# Designing an antibody against a nuclear transport factor 2 family protein

The target is a nuclear transport factor 2 family protein from Mucilaginibacter.

Target sequence (residues without a prefix): MPLKIYSIDRIEIEKAVLSWIELLANGRYDEAYQLTLHDPYYQWSPSNIKDIINGYGLPDEQLEEKYKVTSPESAIINGNIDPNKDIDFFDYTIRKIDERHDMTIIGYVIYDLPINGEWSDLSATFKILQTDNFLMLELNEIHML

Starting Fv (heavy chain H: and light chain L:, each numbered sequentially): VH: EVQLVESGGGLVQPGKSLKLSCEASGFDIEKYQMHWVRQAPGRGLESVAYINFGGNIIKYADAVKGRFTVSRDNAKNLLFLQMNILKSEDTAMYYCARISDGKFYWGQGTMVTVSS VL: DIQMTQSPSSLPASLGDRVTINCQASQDIEDDLNWYQQKPGKAPKLLIYYADKLADGVPSRFSGSGSGRDSSFTISSLESEDIGSYYCQQLESTPYTFGPGTKLEIK

The predicted pose of the binder on its target:
């Protein structure tokens, strides 16, 4: 069910993160949810992923979907398109076992979400979990940094 | 831009040895699972050998255990299959493969014929 | 190791037919299953990955479904270029084993 990443090459991890982003950009929150594992502390669901994104920025009293993730390929920062921005990789100095999944935590990824055509300060954080044969991403948090 | 090119196939007699090579370009083989897959003429596909991206786990098909050895040269981006004590049933097209996005990417294969 | 079976082993069919090939795994493989087409003298060509996703450039008459132990592959309307052998492959657990193949023949 979660996407298996068959390489430790950062390009392959980036592809997985971008697949998740494209599903969000197409309103496919259920499929995006199924693409990753989830930190149970945040009690993730497809609907609360949507709600956190829609609630970015000032409150909308009409409760409509004001903010949406959009494609990184056309995302703008400071008036310029910058499709290569904002996937940051961090290796853990100390490797930990994720007891819930019996996998090794080898690091994490931070990705600033492109929202309404612009790069934002709303970021998704994923742990990188490793078995001997593949990696998986665990969605930890979506929040402003 | 990702390419896999197998070589080193040929005609050999039973009991002899042959070393296959796979040259990878467009990616670093040390960071990927790498596979050898074979197909005997008129037969189906068979996984032969596997090496994980850490290089610390290697698996072989039962039919080749003790006779075949997978290895790699990370500096030259080469994957090898050393085939010893070849038997007529080892006659097959041999493919080098990597996996990305749930998809196997194949080379064109190199033919090994074991015949007296 | 996960054992894979396919049925039928040989499938004669007419142009325009709906064709279905089945694949069974010895244990739960979720949706970690690929389908390949192979023409004589050629390397296998990926058609379907993750059980139901169409690979790039593959015609929409090809489809896949299933999860768990049972999967199927369908050609909605058979065309002459679809002659060849079809293989399933599980990617749940190494070694990533293949089904024995189904030979699809026109007529």
């Amino acid at each position: 069910m979660p996407l298996k990443i068959y390489s430790i090459d950062r390009i392959e991890i980036e592809k997985a993160v971008l697949s998740w982003i494209e599903l969000l950009a197409n309103g496919r929150y259920d499929e995006a949810y199924q693409l990753t594992l989830h930190d149970p502390y945040y009690q993730w669901s497809p609907s609360n992923i949507k709600d956190i994104i829609n609630g970015y920025g000032l409150p909308d009293e009409q409760l409509e979907e004001k903010y949406k993730v959009t494609s990184p390929e056309s995302a703008i920062i400071n008036g310029n398109i910058d499709p290569n921005k904002d996937i940051d990789f961090f290796d853990y100095t100390i490797r930990k076992i994720d007891e819930r999944h019996d996998m090794t935590i080898i690091g994490y990824v931070i990705y600033d979400l492109p929202i309404n055509g612009e790069w934002s300060d709303l970021s998704a954080t994923f742990k990188i979990l490793q078995t001997d044969n593949f990696l998986m991403l665990e969605l930890n948090e979506i929040h402003m940094l | 831009e990702v390419q896999l090119v197998e070589s080193g196939g040929g005609l050999v007699q039973p009991g002899k040895s042959l070393k296959l090579s796979c040259e990878a370009s467009g990616f670093d083989i040390e960071k990927y699972q790498m596979h050898w897959v074979r197909q005997a003429p008129g037969r189906g596909l068979e996984s032969v050998a596997y090496i994980n991206f850490g290089g610390n786990i290697i698996k072989y098909a039962d039919a080749v255990k003790g006779r075949f050895t997978v290895s790699r040269d990370n500096a030259k981006n080469l994957l090898f299959l050393q085939m010893n004590i070849l038997k007529s049933e080892d006659t097959a097209m041999y493919y080098c493969a990597r996996i990305s996005d749930g998809k196997f990417y194949w080379g064109q294969g190199t033919m090994v014929t074991v015949s007296s | 190791d996960i054992q894979m079976t396919q049925s039928p082993s040989s499938l004669p069919a007419s142009l325009g037919d709906r064709v279905t090939i089945n694949c069974q795994a010895s244990q739960d493989i979720e949706d970690d299953l690929n389908w390949y087409q192979q023409k004589p003298g050629k390397a296998p060509k990926l058609l379907i990955y993750y059980a139901d996703k169409l690979a790039d450039g593959v015609p929409s008459r090809f489809s896949g479904s299933g999860s768990g132990r049972d999967s199927s592959f369908t050609i909605s309307s058979l065309e002459s270029e679809d002659i060849g052998s079809y293989y399933c492959q599980q990617l749940e657990s190494t070694p990533y084993t293949f089904g024995p193949g189904t030979k699809l023949e026109i007529k």

All structures and outcomes here are computed, not measured in an experiment.

## Candidate 1

What happens when H:F53P and H:I57S in CDR-H2 are combined with H:S100T in CDR-H3?

Result: The candidate is far less likely to bind, by the model. In the parent sequence, H:F53 nestles among Y6, S7, I8, Q130, N133 and F134, H:I57 rests against D132, and H:S100 hydrogen-bonds to E12. The variant cannot be placed reliably on the target, and any of the substitutions could be responsible.

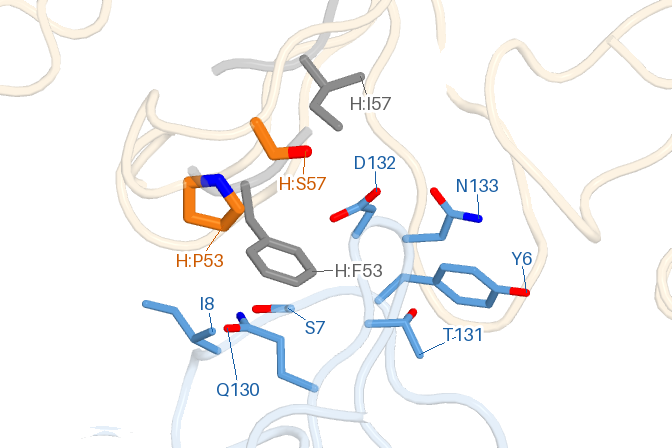
H:F53P and H:I57S near Y6, I8, D132 and N133, with old side chains in gray, new ones in orange and target residues in blue. Dashes in these pictures mark polar contacts in a single prediction; the text counts only contacts that most of the models share.

## Candidate 2

How does H:S100G fare alongside L:D32Q in CDR-L1?

Result: Predicted affinity is much lower. Glycine lacks the hydroxyl that serine offers E12, and neutral glutamine cannot reproduce the salt bridge from L:D32 to K4. No dependable binding mode emerges, perhaps because both polar anchors go at once.

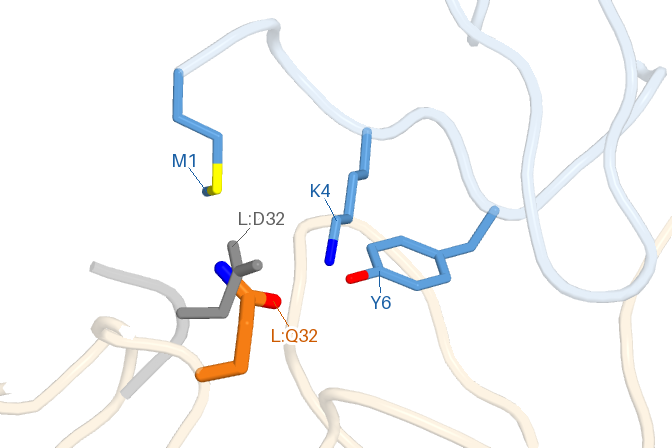
L:D32Q near target residues M1, K4 and Y6.

## Candidate 3

What does H:S100R do alone?

Result: It is predicted to weaken binding severely. Arginine could in principle pair with E12, but the model finds no convincing complex. The site probably suits a compact hydrogen-bond donor, and a long cation may be crowded or repelled by the target's K15.

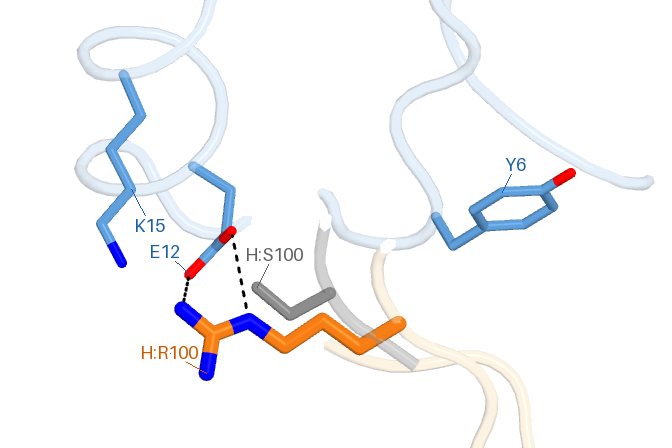
H:S100R near Y6, E12 and K15.

## Candidate 4

What is the effect of H:F53Q?

Result: This is a far poorer predicted binder, with no trustworthy placement. The original ring lies among the aromatic and aliphatic side chains of Y6, I8 and F134. Flexible, polar glutamine is presumably a poor substitute for that broad nonpolar face.

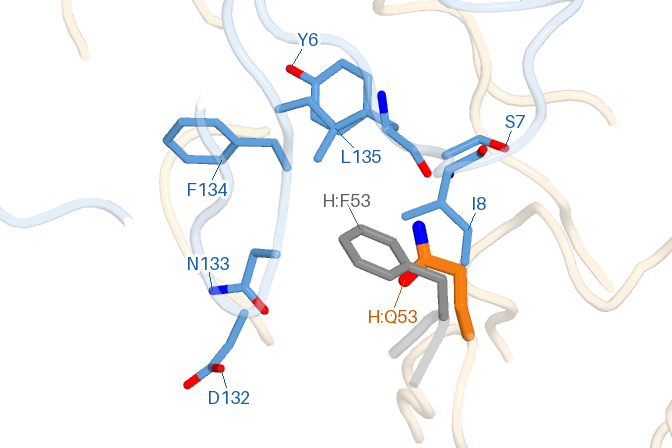
H:F53Q, overlaid on the parent's pose, near Y6, I8, N133 and F134.

## Candidate 5

How do H:Y32P in CDR-H1, H:D101N in CDR-H3 and L:Y96G in CDR-L3 perform together?

Result: Predicted affinity falls steeply, and the binding geometry becomes uncertain. In the parent, H:Y32 lies against S7, D9 and E12 and hydrogen-bonds to E12. H:D101 forms a salt bridge with K15 but sits near the like charge of E12, while L:Y96 only grazes Y6 and N133. Losing H:Y32's ring and hydroxyl is a plausible cause, though it is not isolated.

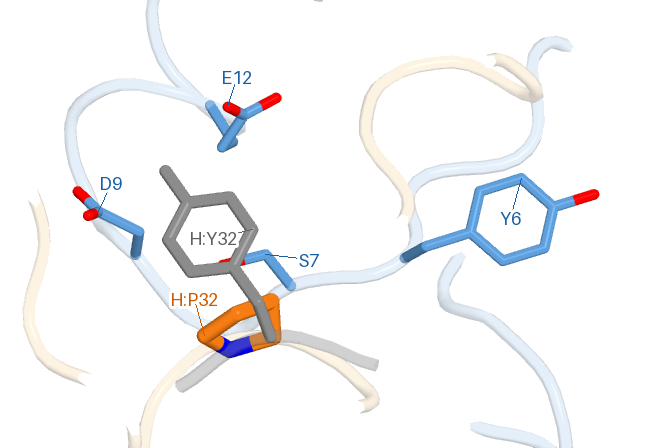
H:Y32P near Y6, S7, D9 and E12.

## Candidate 6

What follows from H:Y32K, H:N56T in CDR-H2 and H:G102R in CDR-H3?

Result: By the model, binding is much less likely. Lysine might seem suited to acidic D9 and E12, but it gives up tyrosine's flat surface. H:N56 has no lasting target contact, and H:G102 only brushes Y6, where arginine adds considerable bulk. Without a credible complex, these effects cannot be separated.

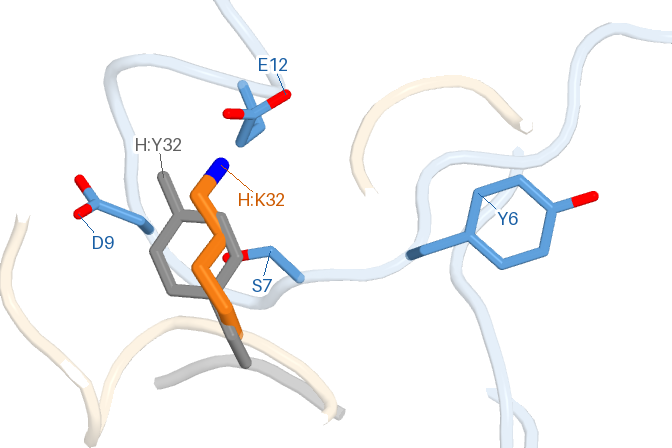
H:Y32K, overlaid on the parent's pose, near S7, D9 and E12.

## Candidate 7

What about H:K31W in CDR-H1, H:I99V in CDR-H3 and L:E30I in CDR-L1?

Result: The combination is a much poorer predicted binder and has no reliable placement. H:K31 lies along I8 and D9, its backbone hydrogen-bonding to S7 and I8. H:I99 leans on Y6, and L:E30 skims M1. Tryptophan could disturb the backbone pairing, or the shorter valine could loosen the fit against Y6.

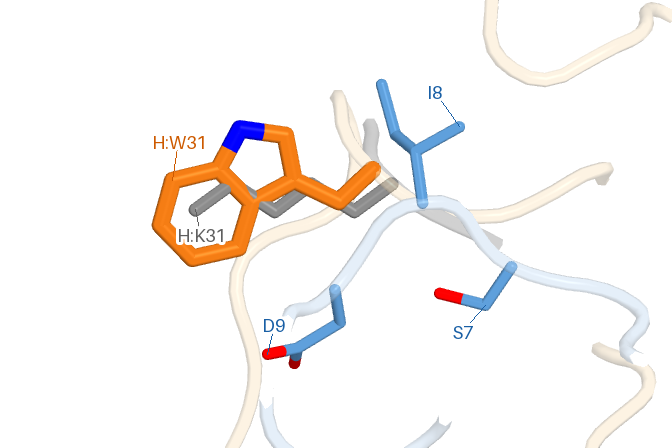
H:K31W near S7, I8 and D9.

## Candidate 8

How does the model judge H:I99W with L:Y96D?

Result: The pair is predicted to weaken binding greatly. Both original residues border Y6, H:I99 closely and L:Y96 lightly. The model cannot settle on a complex, possibly because tryptophan overfills the space or aspartate puts a charge beside the target's ring.

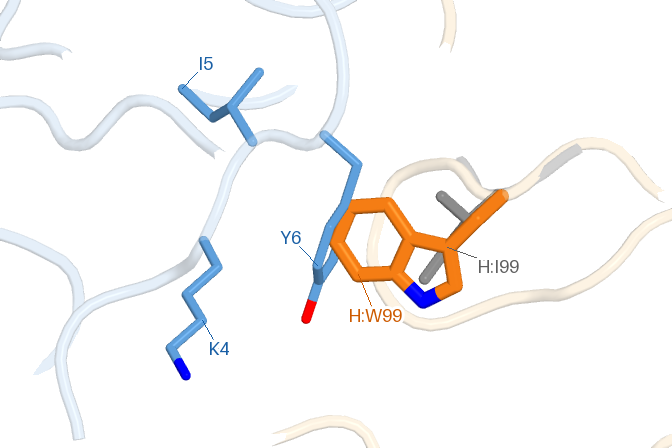
H:I99W, overlaid on the parent's pose, near K4, I5 and Y6.

## Candidate 9

What does H:F53P do by itself?

Result: Predicted affinity is far lower, again without a dependable binding mode. Proline cannot span the patch from Y6 to F134, and it constrains the loop's backbone. This substitution could alone account for candidate 1. Together with the glutamine variant, it suggests that the phenyl ring is an anchor.

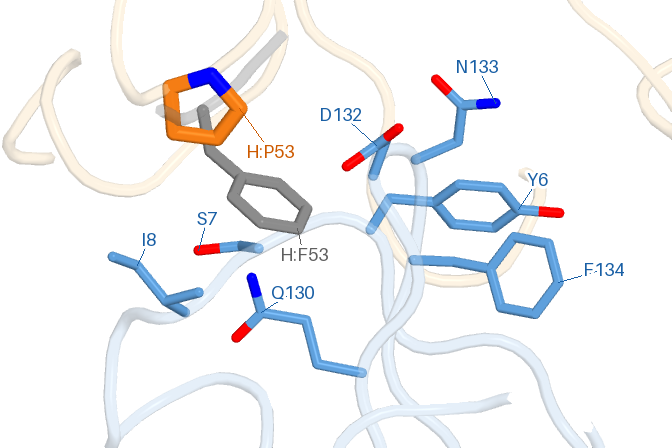
H:F53P, overlaid on the parent's pose, near Y6, I8, Q130 and F134.

## Candidate 10

What is the outcome of pairing H:K31L with H:D101W?

Result: The candidate is a better predicted binder and becomes the parent sequence. H:L31 keeps the backbone pairing with I8 and still touches I8 and D9, though the bond to S7 goes. H:W101 trades the K15 salt bridge for close contact with L3, K15 and A16, and hydrogen-bonds to E12, which aspartate would tend to repel. H:Y32 also gains a hydrogen bond to D9. Tryptophan looks like the main contributor, but this pairing cannot establish that.

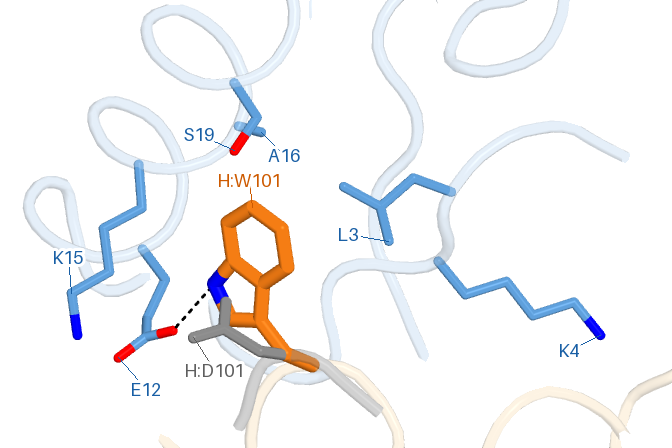
H:D101W near L3, E12, K15, A16 and S19.

## Candidate 11

What does L:E30Y do to this parent?

Result: Predicted affinity is essentially unchanged, so the substitution is not kept. Glutamate and tyrosine both rest against M1, which suggests that this contact at the target's N-terminus is not selective between them.

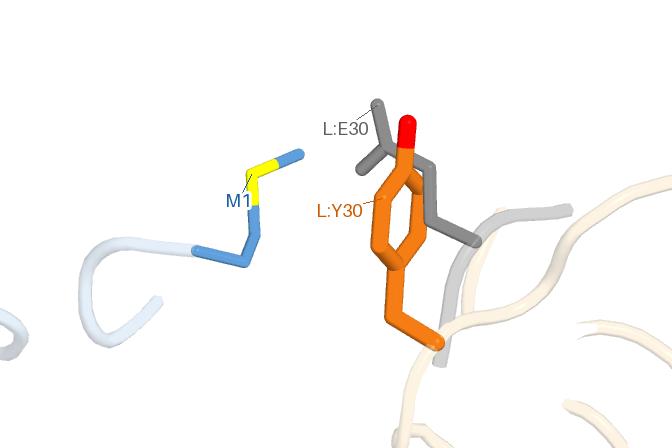
L:E30Y near M1.

## Candidate 12

How do H:I57L, L:Y50N in CDR-L2 and L:Y96T fare as a set?

Result: The candidate is about as likely to bind, by the model, and the parent stays. Leucine preserves the contact with D132. Asparagine only grazes L3, whereas L:Y50 lies against it and hydrogen-bonds to the K4 backbone. Threonine loses the faint contacts with Y6 and N133. Meanwhile, H:Q33 gains a backbone pairing with Y6 and H:N52 settles against N133, which may offset the losses.

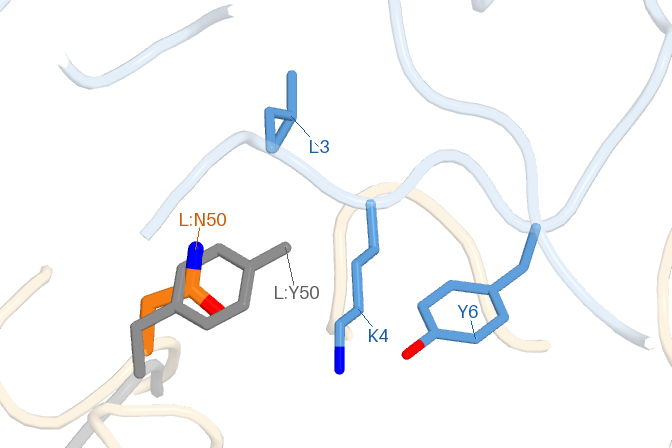
L:Y50N near L3, K4 and Y6.

## Candidate 13

What is the effect of L:Y50W?

Result: It is predicted to strengthen binding and is carried forward. Tryptophan keeps the contact with L3 but loses the hydrogen bond to the K4 backbone. The contacts alone do not explain the gain, although the larger ring may cover the nonpolar leucine more fully.

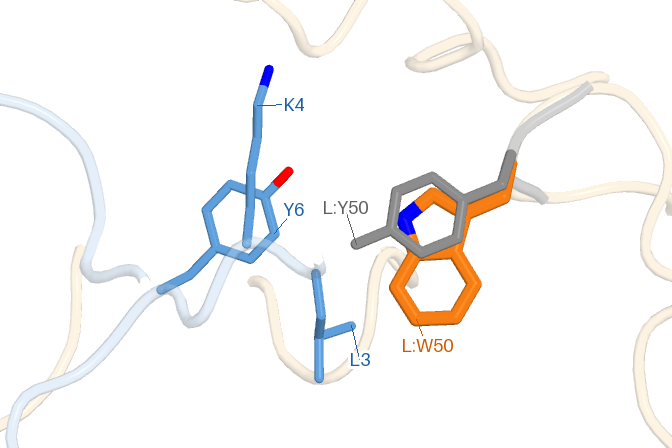
L:Y50W near L3, K4 and Y6.

## Candidate 14

What happens when H:W101D restores the original aspartate?

Result: Predicted affinity is lower, and tryptophan stays. In this parent its ring spreads across L3 and the helical residues K15, A16 and S19. Aspartate recovers the K15 salt bridge but brings back the like charge beside E12. This single reversal supports a role for H:W101 in candidate 10, and suggests that covering the helix is worth more than the ion pair.

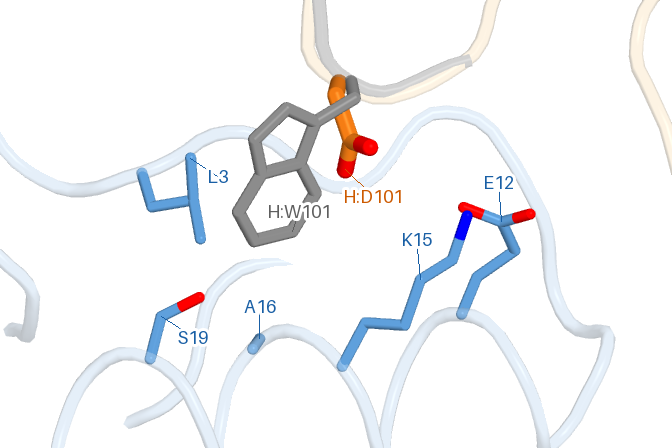
H:W101D near L3, E12, K15, A16 and S19.

## Candidate 15

How do H:D28T in CDR-H1, L:E30Y and L:D32Y perform together?

Result: The candidate is more likely to bind, by the model, and all three substitutions enter the parent sequence. L:E30 and L:D32 both give up salt bridges to K4. In exchange, L:Y32 lies against M1 and K4 and hydrogen-bonds to the P2 backbone. L:W50 now reaches M1, the L:L91 backbone bonds to K4, and H:N52 meets N133.

Neither H:T28 nor L:Y30 holds a lasting contact, and L:E30Y made little difference earlier. L:D32Y is therefore the likeliest contributor, though it is not tested alone.

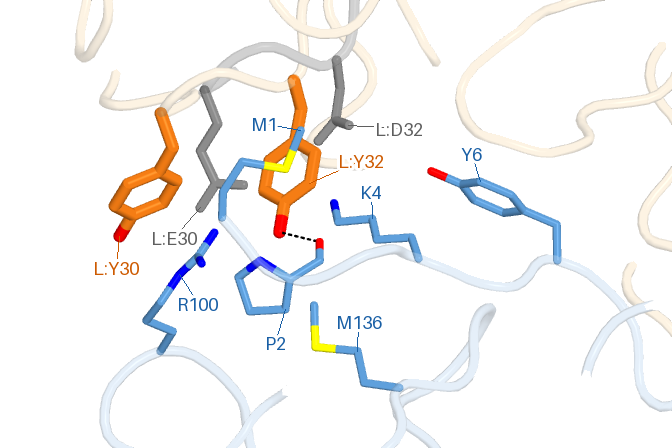
L:D32Y and L:E30Y near target residues M1, P2, K4 and Y6.

## Candidate 16

What comes of H:Y32S, H:I99L and L:L91M in CDR-L3?

Result: This is a far poorer predicted binder, so the parent stands. Serine only brushes Y6 and S7, losing H:Y32's fit against S7, D9 and E12 and its hydrogen bond to D9. H:L99 still meets Y6, but L:M91 loses the backbone bond to K4. The L:T94 bond to N133 and the L:Y96 contact with Y6 also disappear.

New hydrogen bonds from H:L31 to S7 and H:Y50 to N133, plus a salt bridge from H:R98 to E12, do not compensate. Removing H:Y32 is again a plausible cause, but it remains entangled with other changes.

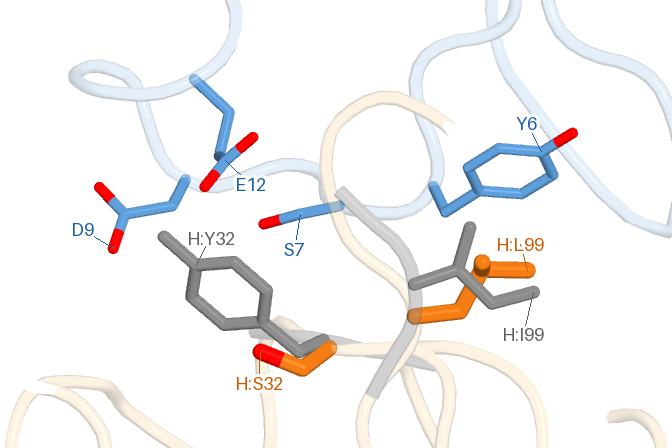
H:Y32S and H:I99L near Y6, S7, D9 and E12.

## Candidate 17

What does L:W50I do?

Result: The substitution is predicted to weaken binding and is not kept. Tryptophan spans M1, L3 and the helical L35, whereas isoleucine just grazes L3. L:Y30 picks up a contact with M1, without making up the difference. Being nonpolar is apparently not enough, and the gain from tryptophan seems to depend on its reach.

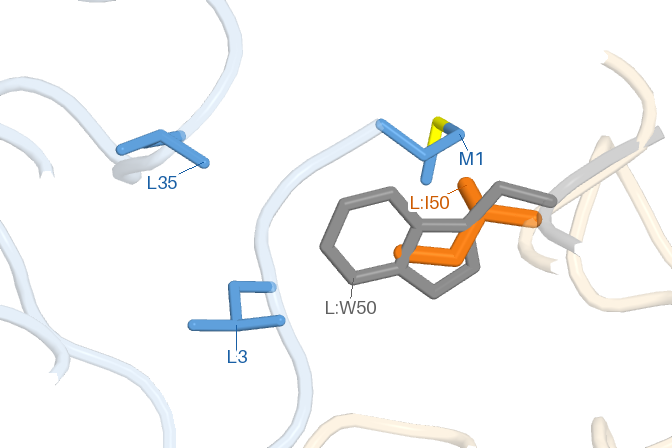
L:W50I near M1, L3 and L35.

## What this target wants from a binder

The best design is candidate 15, which carries H:D28T, H:K31L, H:D101W, L:E30Y, L:D32Y and L:Y50W. Its predicted affinity is far higher than that of the starting design, although the modelled interface is only moderately confident.

Final sequence: VH: EVQLVESGGGLVQPGKSLKLSCEASGFTIELYQMHWVRQAPGRGLESVAYINFGGNIIKYADAVKGRFTVSRDNAKNLLFLQMNILKSEDTAMYYCARISWGKFYWGQGTMVTVSS VL: DIQMTQSPSSLPASLGDRVTINCQASQDIYDYLNWYQQKPGKAPKLLIYWADKLADGVPSRFSGSGSGRDSSFTISSLESEDIGSYYCQQLESTPYTFGPGTKLEIK

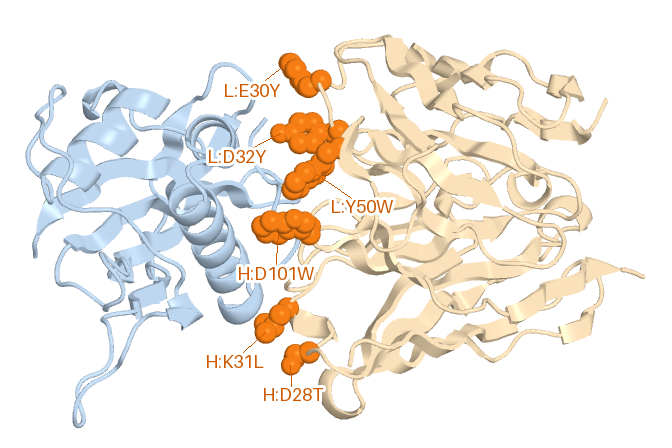
The final complex, with the target in pale blue, the binder in pale orange and side chains that differ from the start as orange spheres.

The predictions favor broad aromatic side chains around the target's N-terminal segment and neighbouring surfaces. Single substitutions support phenylalanine at H:53 between Y6, I8 and F134, tryptophan at H:101 across L3, K15, A16 and S19, and tryptophan at L:50 over M1, L3 and L35. Tyrosines at H:32, beside D9 and E12, and at L:32, beside M1 and K4, also appear favored, on evidence from combined changes.

Around these rings, the modelled interface uses a small hydroxyl at H:100 for E12 and an aliphatic side chain at H:99 against Y6. H:L31 and H:Q33 pair with the target's backbone, H:N52 and L:T94 hydrogen-bond to the D132–N133 loop, and L:E92 retains a salt bridge to K4. L:30 and H:57 seem more tolerant.

The predictions argue against proline or glutamine at H:53, arginine at H:100, aspartate at H:101 and isoleucine at L:50, and they suggest caution in replacing H:Y32. Above all, they disfavor trading a well-fitted ring for a charge merely because the target offers an opposite one nearby.